Fitting a minibinder to a CpXC domain-containing protein

How can a small helical protein grip a surface where greasy side chains sit among charged and polar ones? Covering the former sheds water, but burying the latter without partners costs energy. That is the problem posed by this CpXC domain-containing protein from a Chloroflexota bacterium. Every structure and change in binding below comes from computation, and none from experiment.

Target sequence: MRRESTRVVCGFGHQFETSVYRSANVTRAPELRQAIVSGQFNLTICPVCANESYADVPFLYHDTETSLRVWVYPDRNRHAREEILAKIRRAAVIVNTVLPTDRSGPELIFGLDELRDLIA

Starting 91-residue binder: SREEYLAILAKEIIFYAKILFKYDKPINKLLRKVNKIRRKIRKLPPGSEEAKELEEEAEKPMKPIRKLWLKEGVPLEKLQKFWVMYIEALP

Here is the predicted structure of the unmutated complex.
Amino acid sequence: MRRESTRVVCGFGHQFETSVYRSANVTRAPELRQAIVSGQFNLTICPVCANESYADVPFLYHDTETSLRVWVYPDRNRHAREEILAKIRRAAVIVNTVLPTDRSGPELIFGLDELRDLIA
Amino acid sequence: SREEYLAILAKEIIFYAKILFKYDKPINKLLRKVNKIRRKIRKLPPGSEEAKELEEEAEKPMKPIRKLWLKEGVPLEKLQKFWVMYIEALP
């Protein structure tokens, strides 16, 4: 799975660049499912103070075996749920025109706790 | 422009989605076979000799399904990348 560079701020205010997953295909990379369950997914370590924290960026969780395709957004974005969902649905029209698939579960959730509950 | 960028991303999404559709066709054919066998297994006592034989029979079409899922992984990663980029570029 490919990572992308992003800027994060640790709990003590240090800013640094780190690599994160913006999508997690757990059918191909089952280690990512385990990382989500164990709290290791998109975990960053501050190079200044060694503080560990979740890099809270939006990402797509996909499991082909269960037909689960869920966007996971930061909990702080919950107030914009309808706006975010509209963007997700607009992009999905393009894919579904060519690749109609059954989907199970929700289209959009907030935070890793909801994701862990969903995939447990 | 944003519109031109979105059009490029949509073309990439369509391109990889078409590749994935080609893999999905044989996968779905094989899954229909697997699901027929699994329905028979549900009617049997768990762990019975007949259930074990049917589980082995179901494994035969499952092996090529797993290979096809691995093969579609690269175009699926590309599709997911462009999908993320498309959403982030929307106003």

Each round mutates the current lead, initially this starting design, and is judged against it. Residues belong to the binder unless marked as the target's.

1. A17, in the first helix, rests against target V98. What does A17->F do? Prediction: It is expected to be severely damaging. The ring reaches target V95, V98 and L99, but L20 loses target L99. The space probably suits a small side chain, with bulk displacing its neighbours.

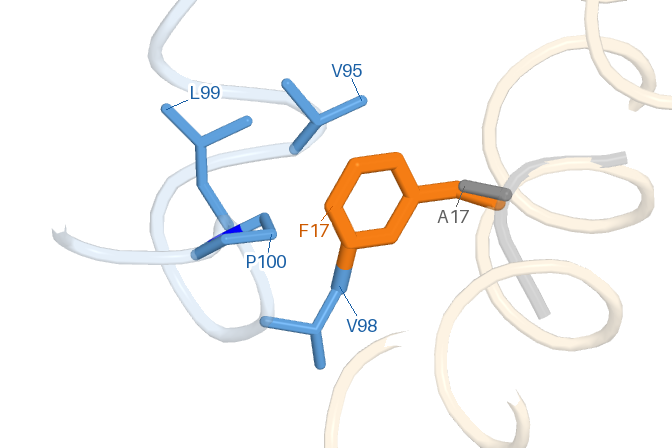
A17->F beside target V95, V98 and L99, with the old side chain gray, the new one orange and target residues blue. Each close-up shows one of several predicted models, with close polar atoms joined by dashes; a bond that most other predictions lack is treated as absent in the text.

2. Y86, in the second helix, lies against target A91 and I94, and L90, in the tail, against target K87 and R90. How does Y86->F/L90->R fare? Prediction: It comes out far behind. F86 keeps both partners, while the new arginine sits near the target's own R90. Charge repulsion is plausible, though the missing hydroxyl may also matter.

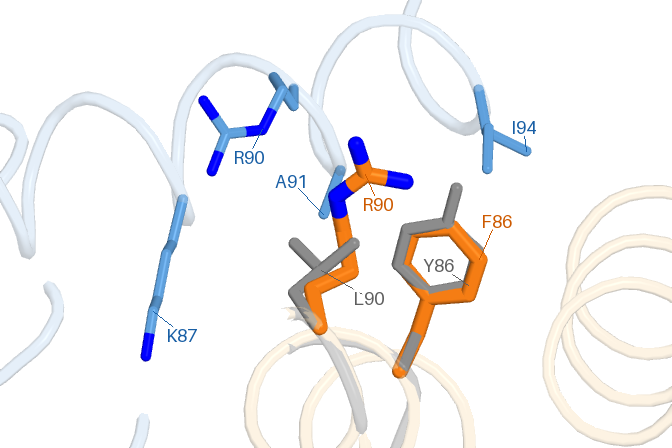
Y86->F/L90->R with target K87, R90, A91 and I94.

3. F21, in the first helix, touches target L99, and I87, in the second, meets target W71, I88 and A91. What about F21->Y/I87->V? Prediction: The pair comes out ahead and becomes the current lead. Y21 retains target L99, and V87 keeps target W71 and I88 but releases A91. A smaller branched side chain may seat more comfortably, but neither mutation is tested alone.

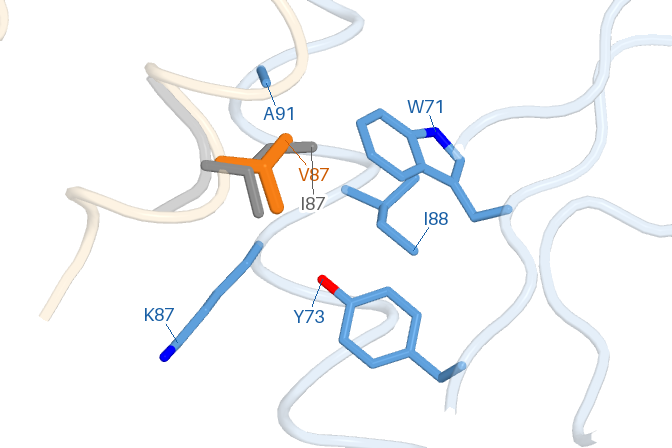
I87->V among target W71, K87, I88 and A91.

4. Y21 leans on target L99, while E72, in the second helix, grazes target T64. What follows from Y21->I/E72->L? Prediction: The design falls behind. I21 only brushes target V98, and L72 finds no lasting partner. The binder moves, pairing R66 with target E65 but pulling I14 and K18 off the target's hydrophobic helix. An aromatic ring at 21 may help hold that alignment.

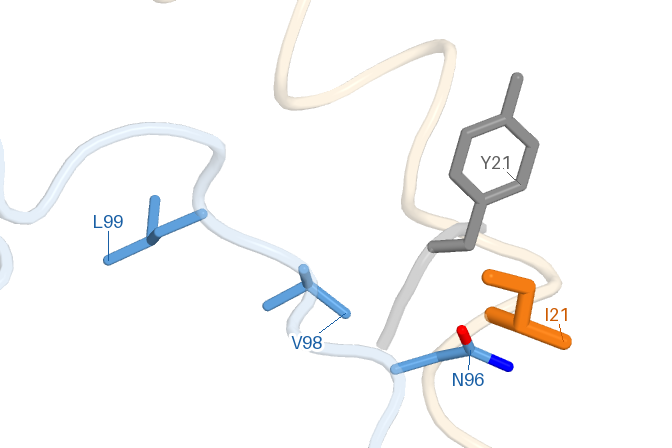
Y21->I near target V98 and L99.

5. Y21 and its helix neighbour D24 both touch target L99. Where does Y21->F/D24->M leave the design? Prediction: It comes out behind. F21 turns to target V98, and M24 makes only glancing contact. Hydrogen bonds appear farther along the binder, but I13 loses target V95, and I14 and K18 lose target V98, apparently a poor trade.

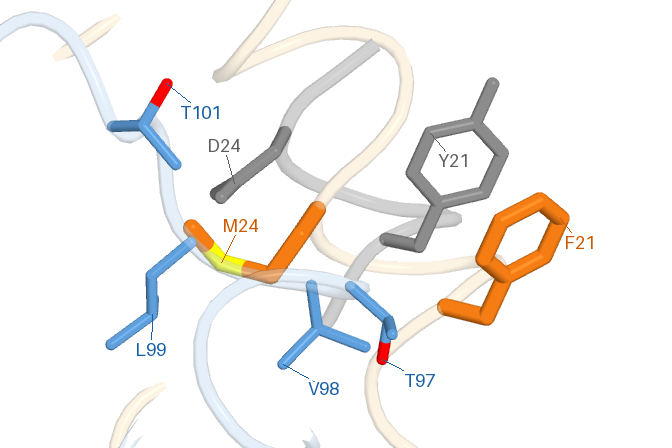
Y21->F/D24->M near target V98 and L99.

6. M85, in the second helix, has no consistent target partner. Does M85->L matter? Prediction: It is tolerated, with essentially no change, and is not kept. Leucine also stays clear of the target, which probably explains the indifference.

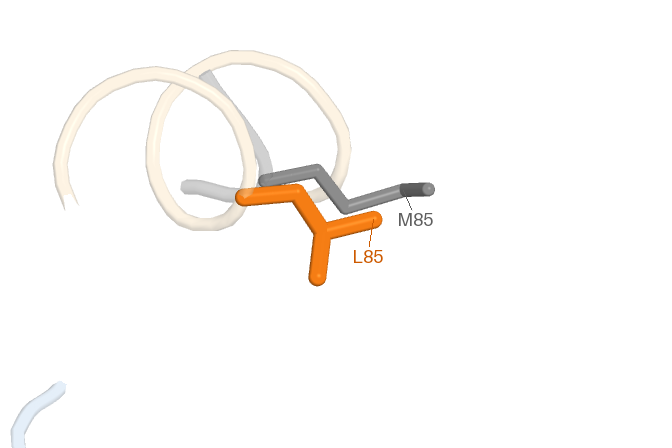
M85->L, with no target residue close enough to draw.

7. In the second helix, E77 forms a salt bridge with target R28 and a hydrogen bond to the target's M1 backbone, while E88 pairs with target R22. What comes of E77->F/E88->Q? Prediction: The expected effect is damaging. F77 lies against target R2, and Q88 scarcely reaches target R22. Removing two acids from an arginine-rich surface is the likely cost, though their shares cannot be separated.

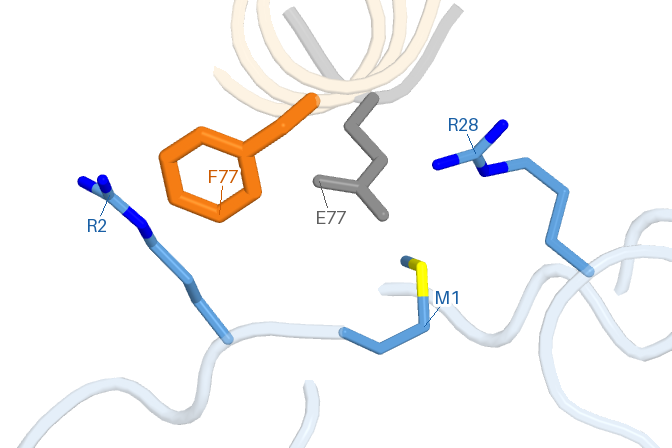
E77->F with target M1, R2 and R28.

8. Q80, in the second helix, contacts target L60 and hydrogen-bonds to target H62. How does Q80->H compare? Prediction: It proves advantageous in the model and joins the current lead. H80 hydrogen-bonds to target S23 and nestles against target L60 and H62, while E77 gains target S23 and N25. A flat, polar ring seems well matched to this partly polar stretch of sheet.

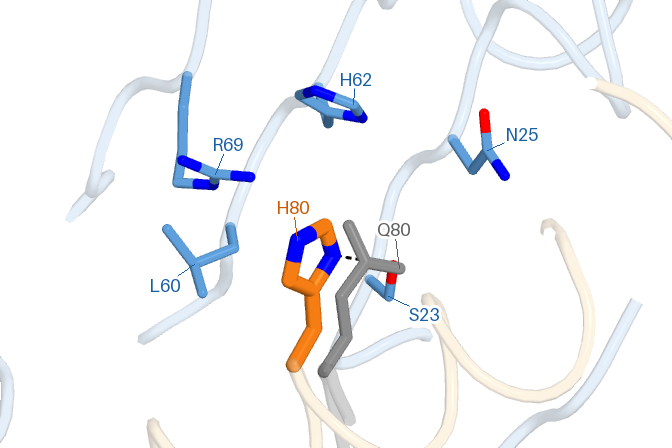
Q80->H with target S23, N25, L60 and H62.

9. K78, in the second helix, sits near the like-charged target R2. L90 touches target K87 and R90, and makes a backbone hydrogen bond with the former. What does K78->R/L90->H bring? Prediction: It comes out behind. R78 has no stable partner, and H90 hydrogen-bonds to target R90 but leaves target K87. H80 also loses its bond to target S23. Leucine may better suit the long hydrocarbon stems of the target's basic residues.

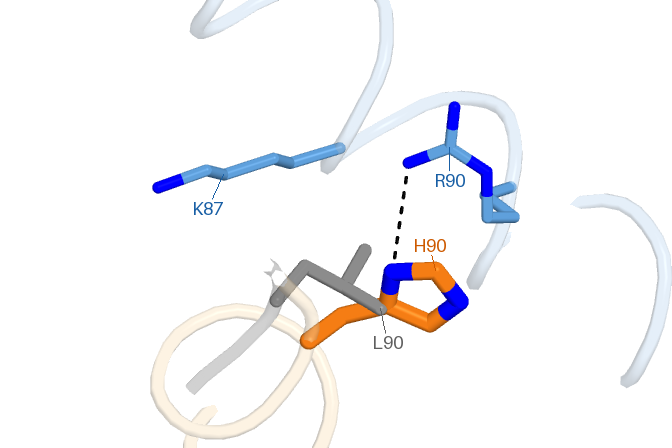
L90->H beside target K87 and R90.

10. A17 now touches target V98 and L99, and L76, in the second helix, touches target H62. What happens with A17->F/L76->Y? Prediction: The design drops far behind. Y76 hydrogen-bonds to target N25 and H62, and F17 meets target V95 and V98, but the binder repositions and L20 again loses target L99. Round 1 makes F17 the main suspect, leaving the tyrosine's worth unknown.

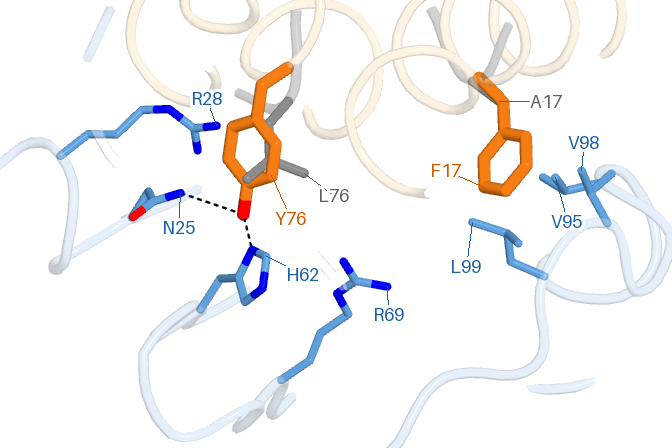
A17->F/L76->Y with target N25, H62, V95 and V98.

11. I13 rests on target I94 and V95, one helical turn from A17 on target V98 and L99. How does I13->F/A17->V turn out? Prediction: It is heavily damaging in the model. Both new residues keep the same partners, while distant E77 loses target S23 and N25. The contacts explain little, although extra bulk may crowd a close fit between helices.

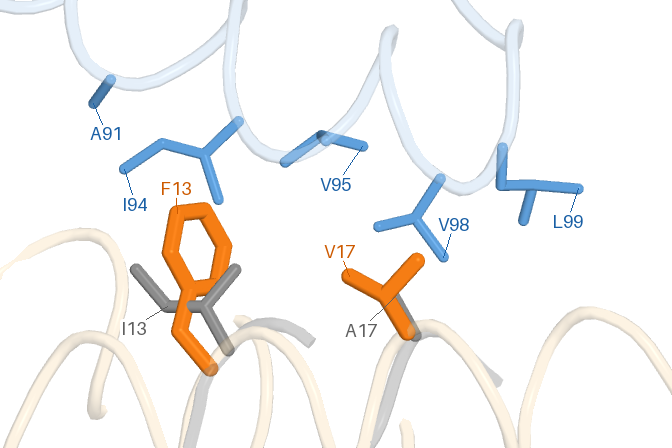
I13->F/A17->V against target I94, V95, V98 and L99.

12. Y86 covers target A91 and I94, and the terminal P91 skims target K87 and R90. What is the effect of Y86->W/P91->Y? Prediction: It comes out far behind. The model cannot place the binder reliably, so no new contacts can be read. Either larger ring might obstruct docking.

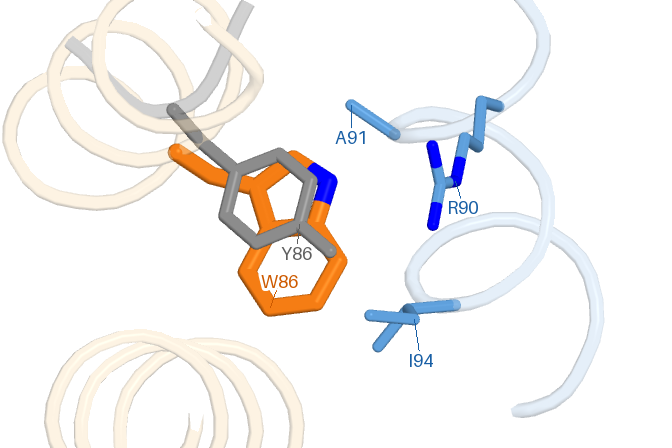
Y86->W near target R90, A91 and I94.

13. K18, in the first helix, lies along target V98, and K78 is near target R2. What should we expect from K18->F/K78->Y? Prediction: The modelled damage is large, and no trustworthy binding arrangement emerges. Relieving a like-charge pairing might seem helpful, but two positive charges vanish and two rings appear together, so the cause stays unresolved.

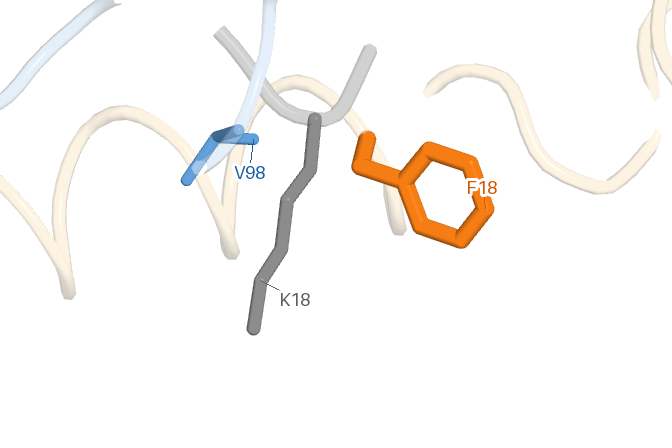
K18->F beside target V98.

14. In the second helix, L70 touches target R28 and L76 touches target H62. What does L70->I/L76->F yield? Prediction: It falls behind the current lead. F76 spreads across target N25, H62 and T64, but I70 disengages and E77 loses target S23 and N25. The ring may compete with E77 for room, or the lost leucine contact at 70 may be responsible.

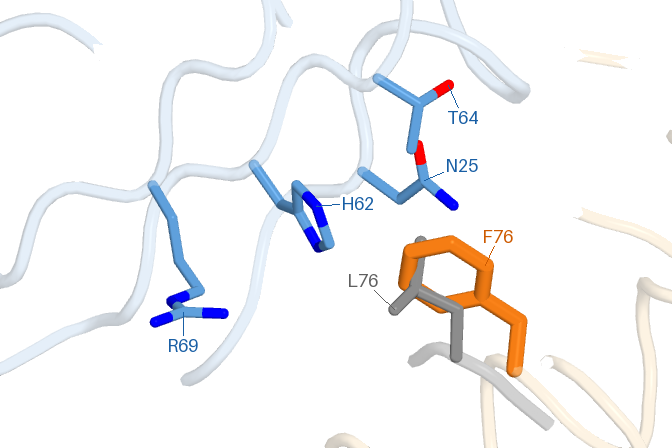
L76->F with target N25, H62 and T64.

15. K81, in the second helix, forms a salt bridge with target E4, while M85 remains unengaged. How does K81->M/M85->L do? Prediction: It comes out ahead, and both mutations enter the current lead. M81 lies against target E4 and R22, L85 brushes them, and V84 gains target F59. Since M85->L alone changed little in round 6, M81 probably contributes most. A neutral, flexible chain may suit a spot flanked by both charges better than lysine does.

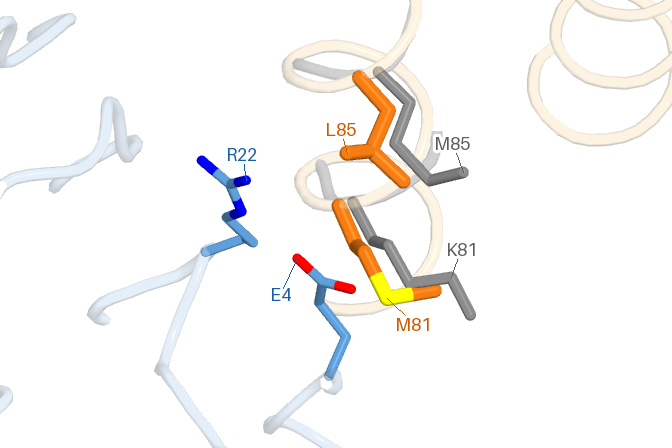
K81->M/M85->L beside target E4 and R22.

16. V87 sits among target W71, K87 and I88, and E88 now touches target P58. What results from V87->A/E88->F? Prediction: The pair is expected to be very damaging, and the binder's placement becomes uncertain. Alanine may leave a hydrophobic hollow underfilled, or phenylalanine may fit poorly where the acid sat.

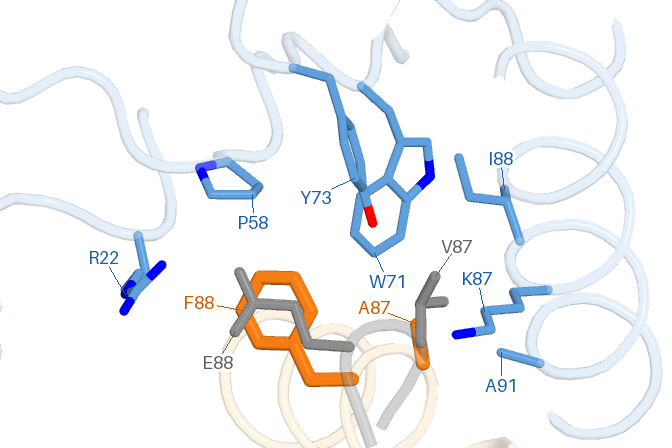
V87->A/E88->F with target R22, P58, W71, K87 and I88.

17. F82, in the second helix, makes no regular target contact. What does F82->Y change? Prediction: It is tolerated without gain and is not adopted. Tyrosine also stays off the target, so its hydroxyl presumably has nothing there to bond with.

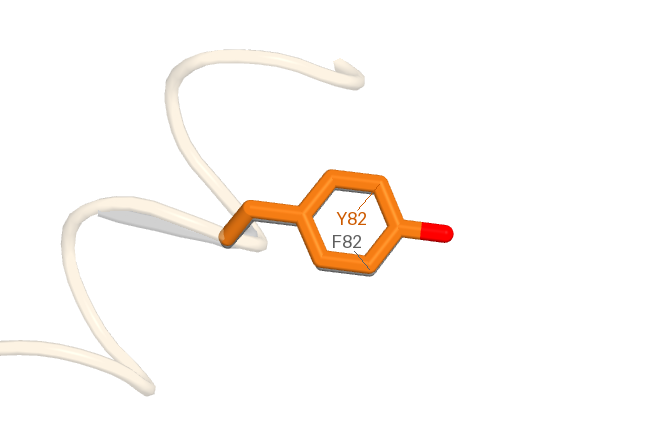
F82->Y, with no target residue within drawing range.

18. K52, early in the second helix, has no settled target partner. How does the charge reversal K52->E play out? Prediction: It comes out about level, and the current lead stands. E52 is likewise unengaged, probably too remote for its charge to count.

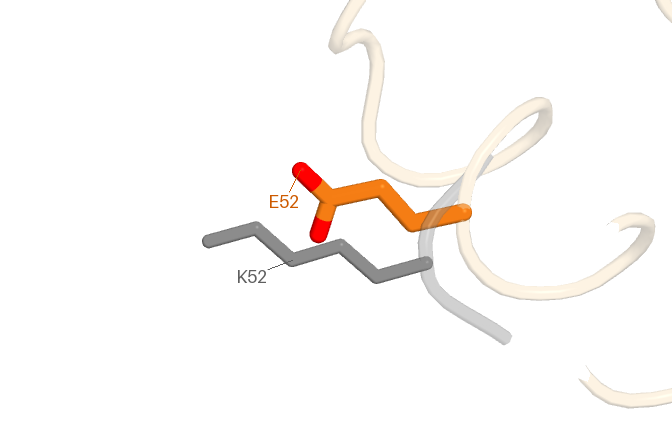
K52->E, with no target residue near enough to show.

19. Y21 still contacts target L99, and F82 has no target partner. What about Y21->F/F82->Y? Prediction: The exchange is tolerated, with no real difference, and is left out. F21 keeps target L99, and Y82 stays clear. The hydroxyl at 21 therefore looks dispensable, which points tentatively to I87->V for the gain in round 3 and D24->M for the loss in round 5.

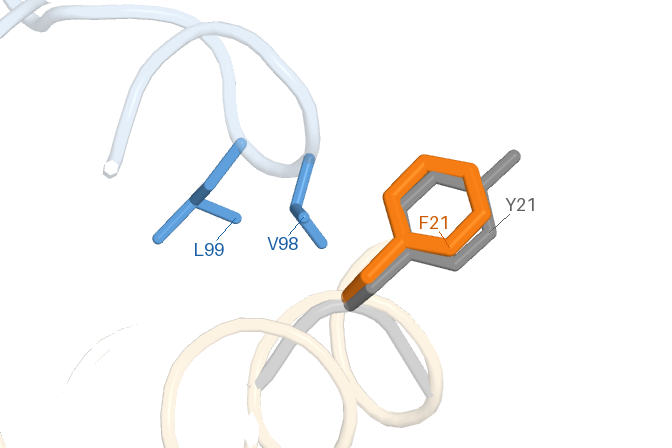
Y21->F beside target V98 and L99.

The best design is the one from round 15, carrying F21->Y/Q80->H/K81->M/M85->L/I87->V. It comes out far ahead of the start in the prediction, with a confidently modelled interface.

Final sequence: SREEYLAILAKEIIFYAKILYKYDKPINKLLRKVNKIRRKIRKLPPGSEEAKELEEEAEKPMKPIRKLWLKEGVPLEKLHMFWVLYVEALP

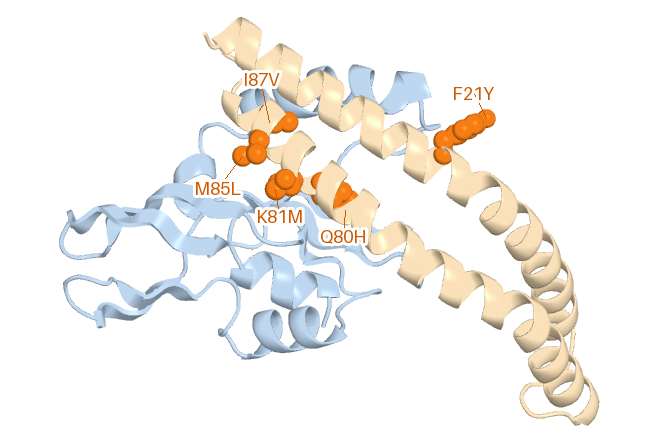
The final complex, with the target pale blue, the binder pale orange and side chains that differ from the start as orange spheres.

So what does this target want? Along its hydrophobic helix, at I94, V95, V98 and L99, the predictions favor a close fit from binder I13, I14, a small A17, L20 and an aromatic ring at 21. Around target W71, they favor a modest branched residue at binder position 87. W83 and V84 also cover that area, though neither is varied here.

On the target's more polar sheet and loops, the predictions favor histidine at binder position 80 for target S23, L60 and H62, an acid at 77 for target R28, and neutral methionine at 81 beside target E4 and R22. The best design also retains leucines at 70, 76 and 90, and tyrosine at 86.

The clearest thing to avoid is bulk at 17. Evidence from paired mutations also argues against larger rings at 13, 18 and 86, arginine at 90, removing the acids at 77 and 88, and shrinking 87 to alanine. The substitutions tried alone at 52, 82 and 85, off the interface or at its edge, make little predicted difference.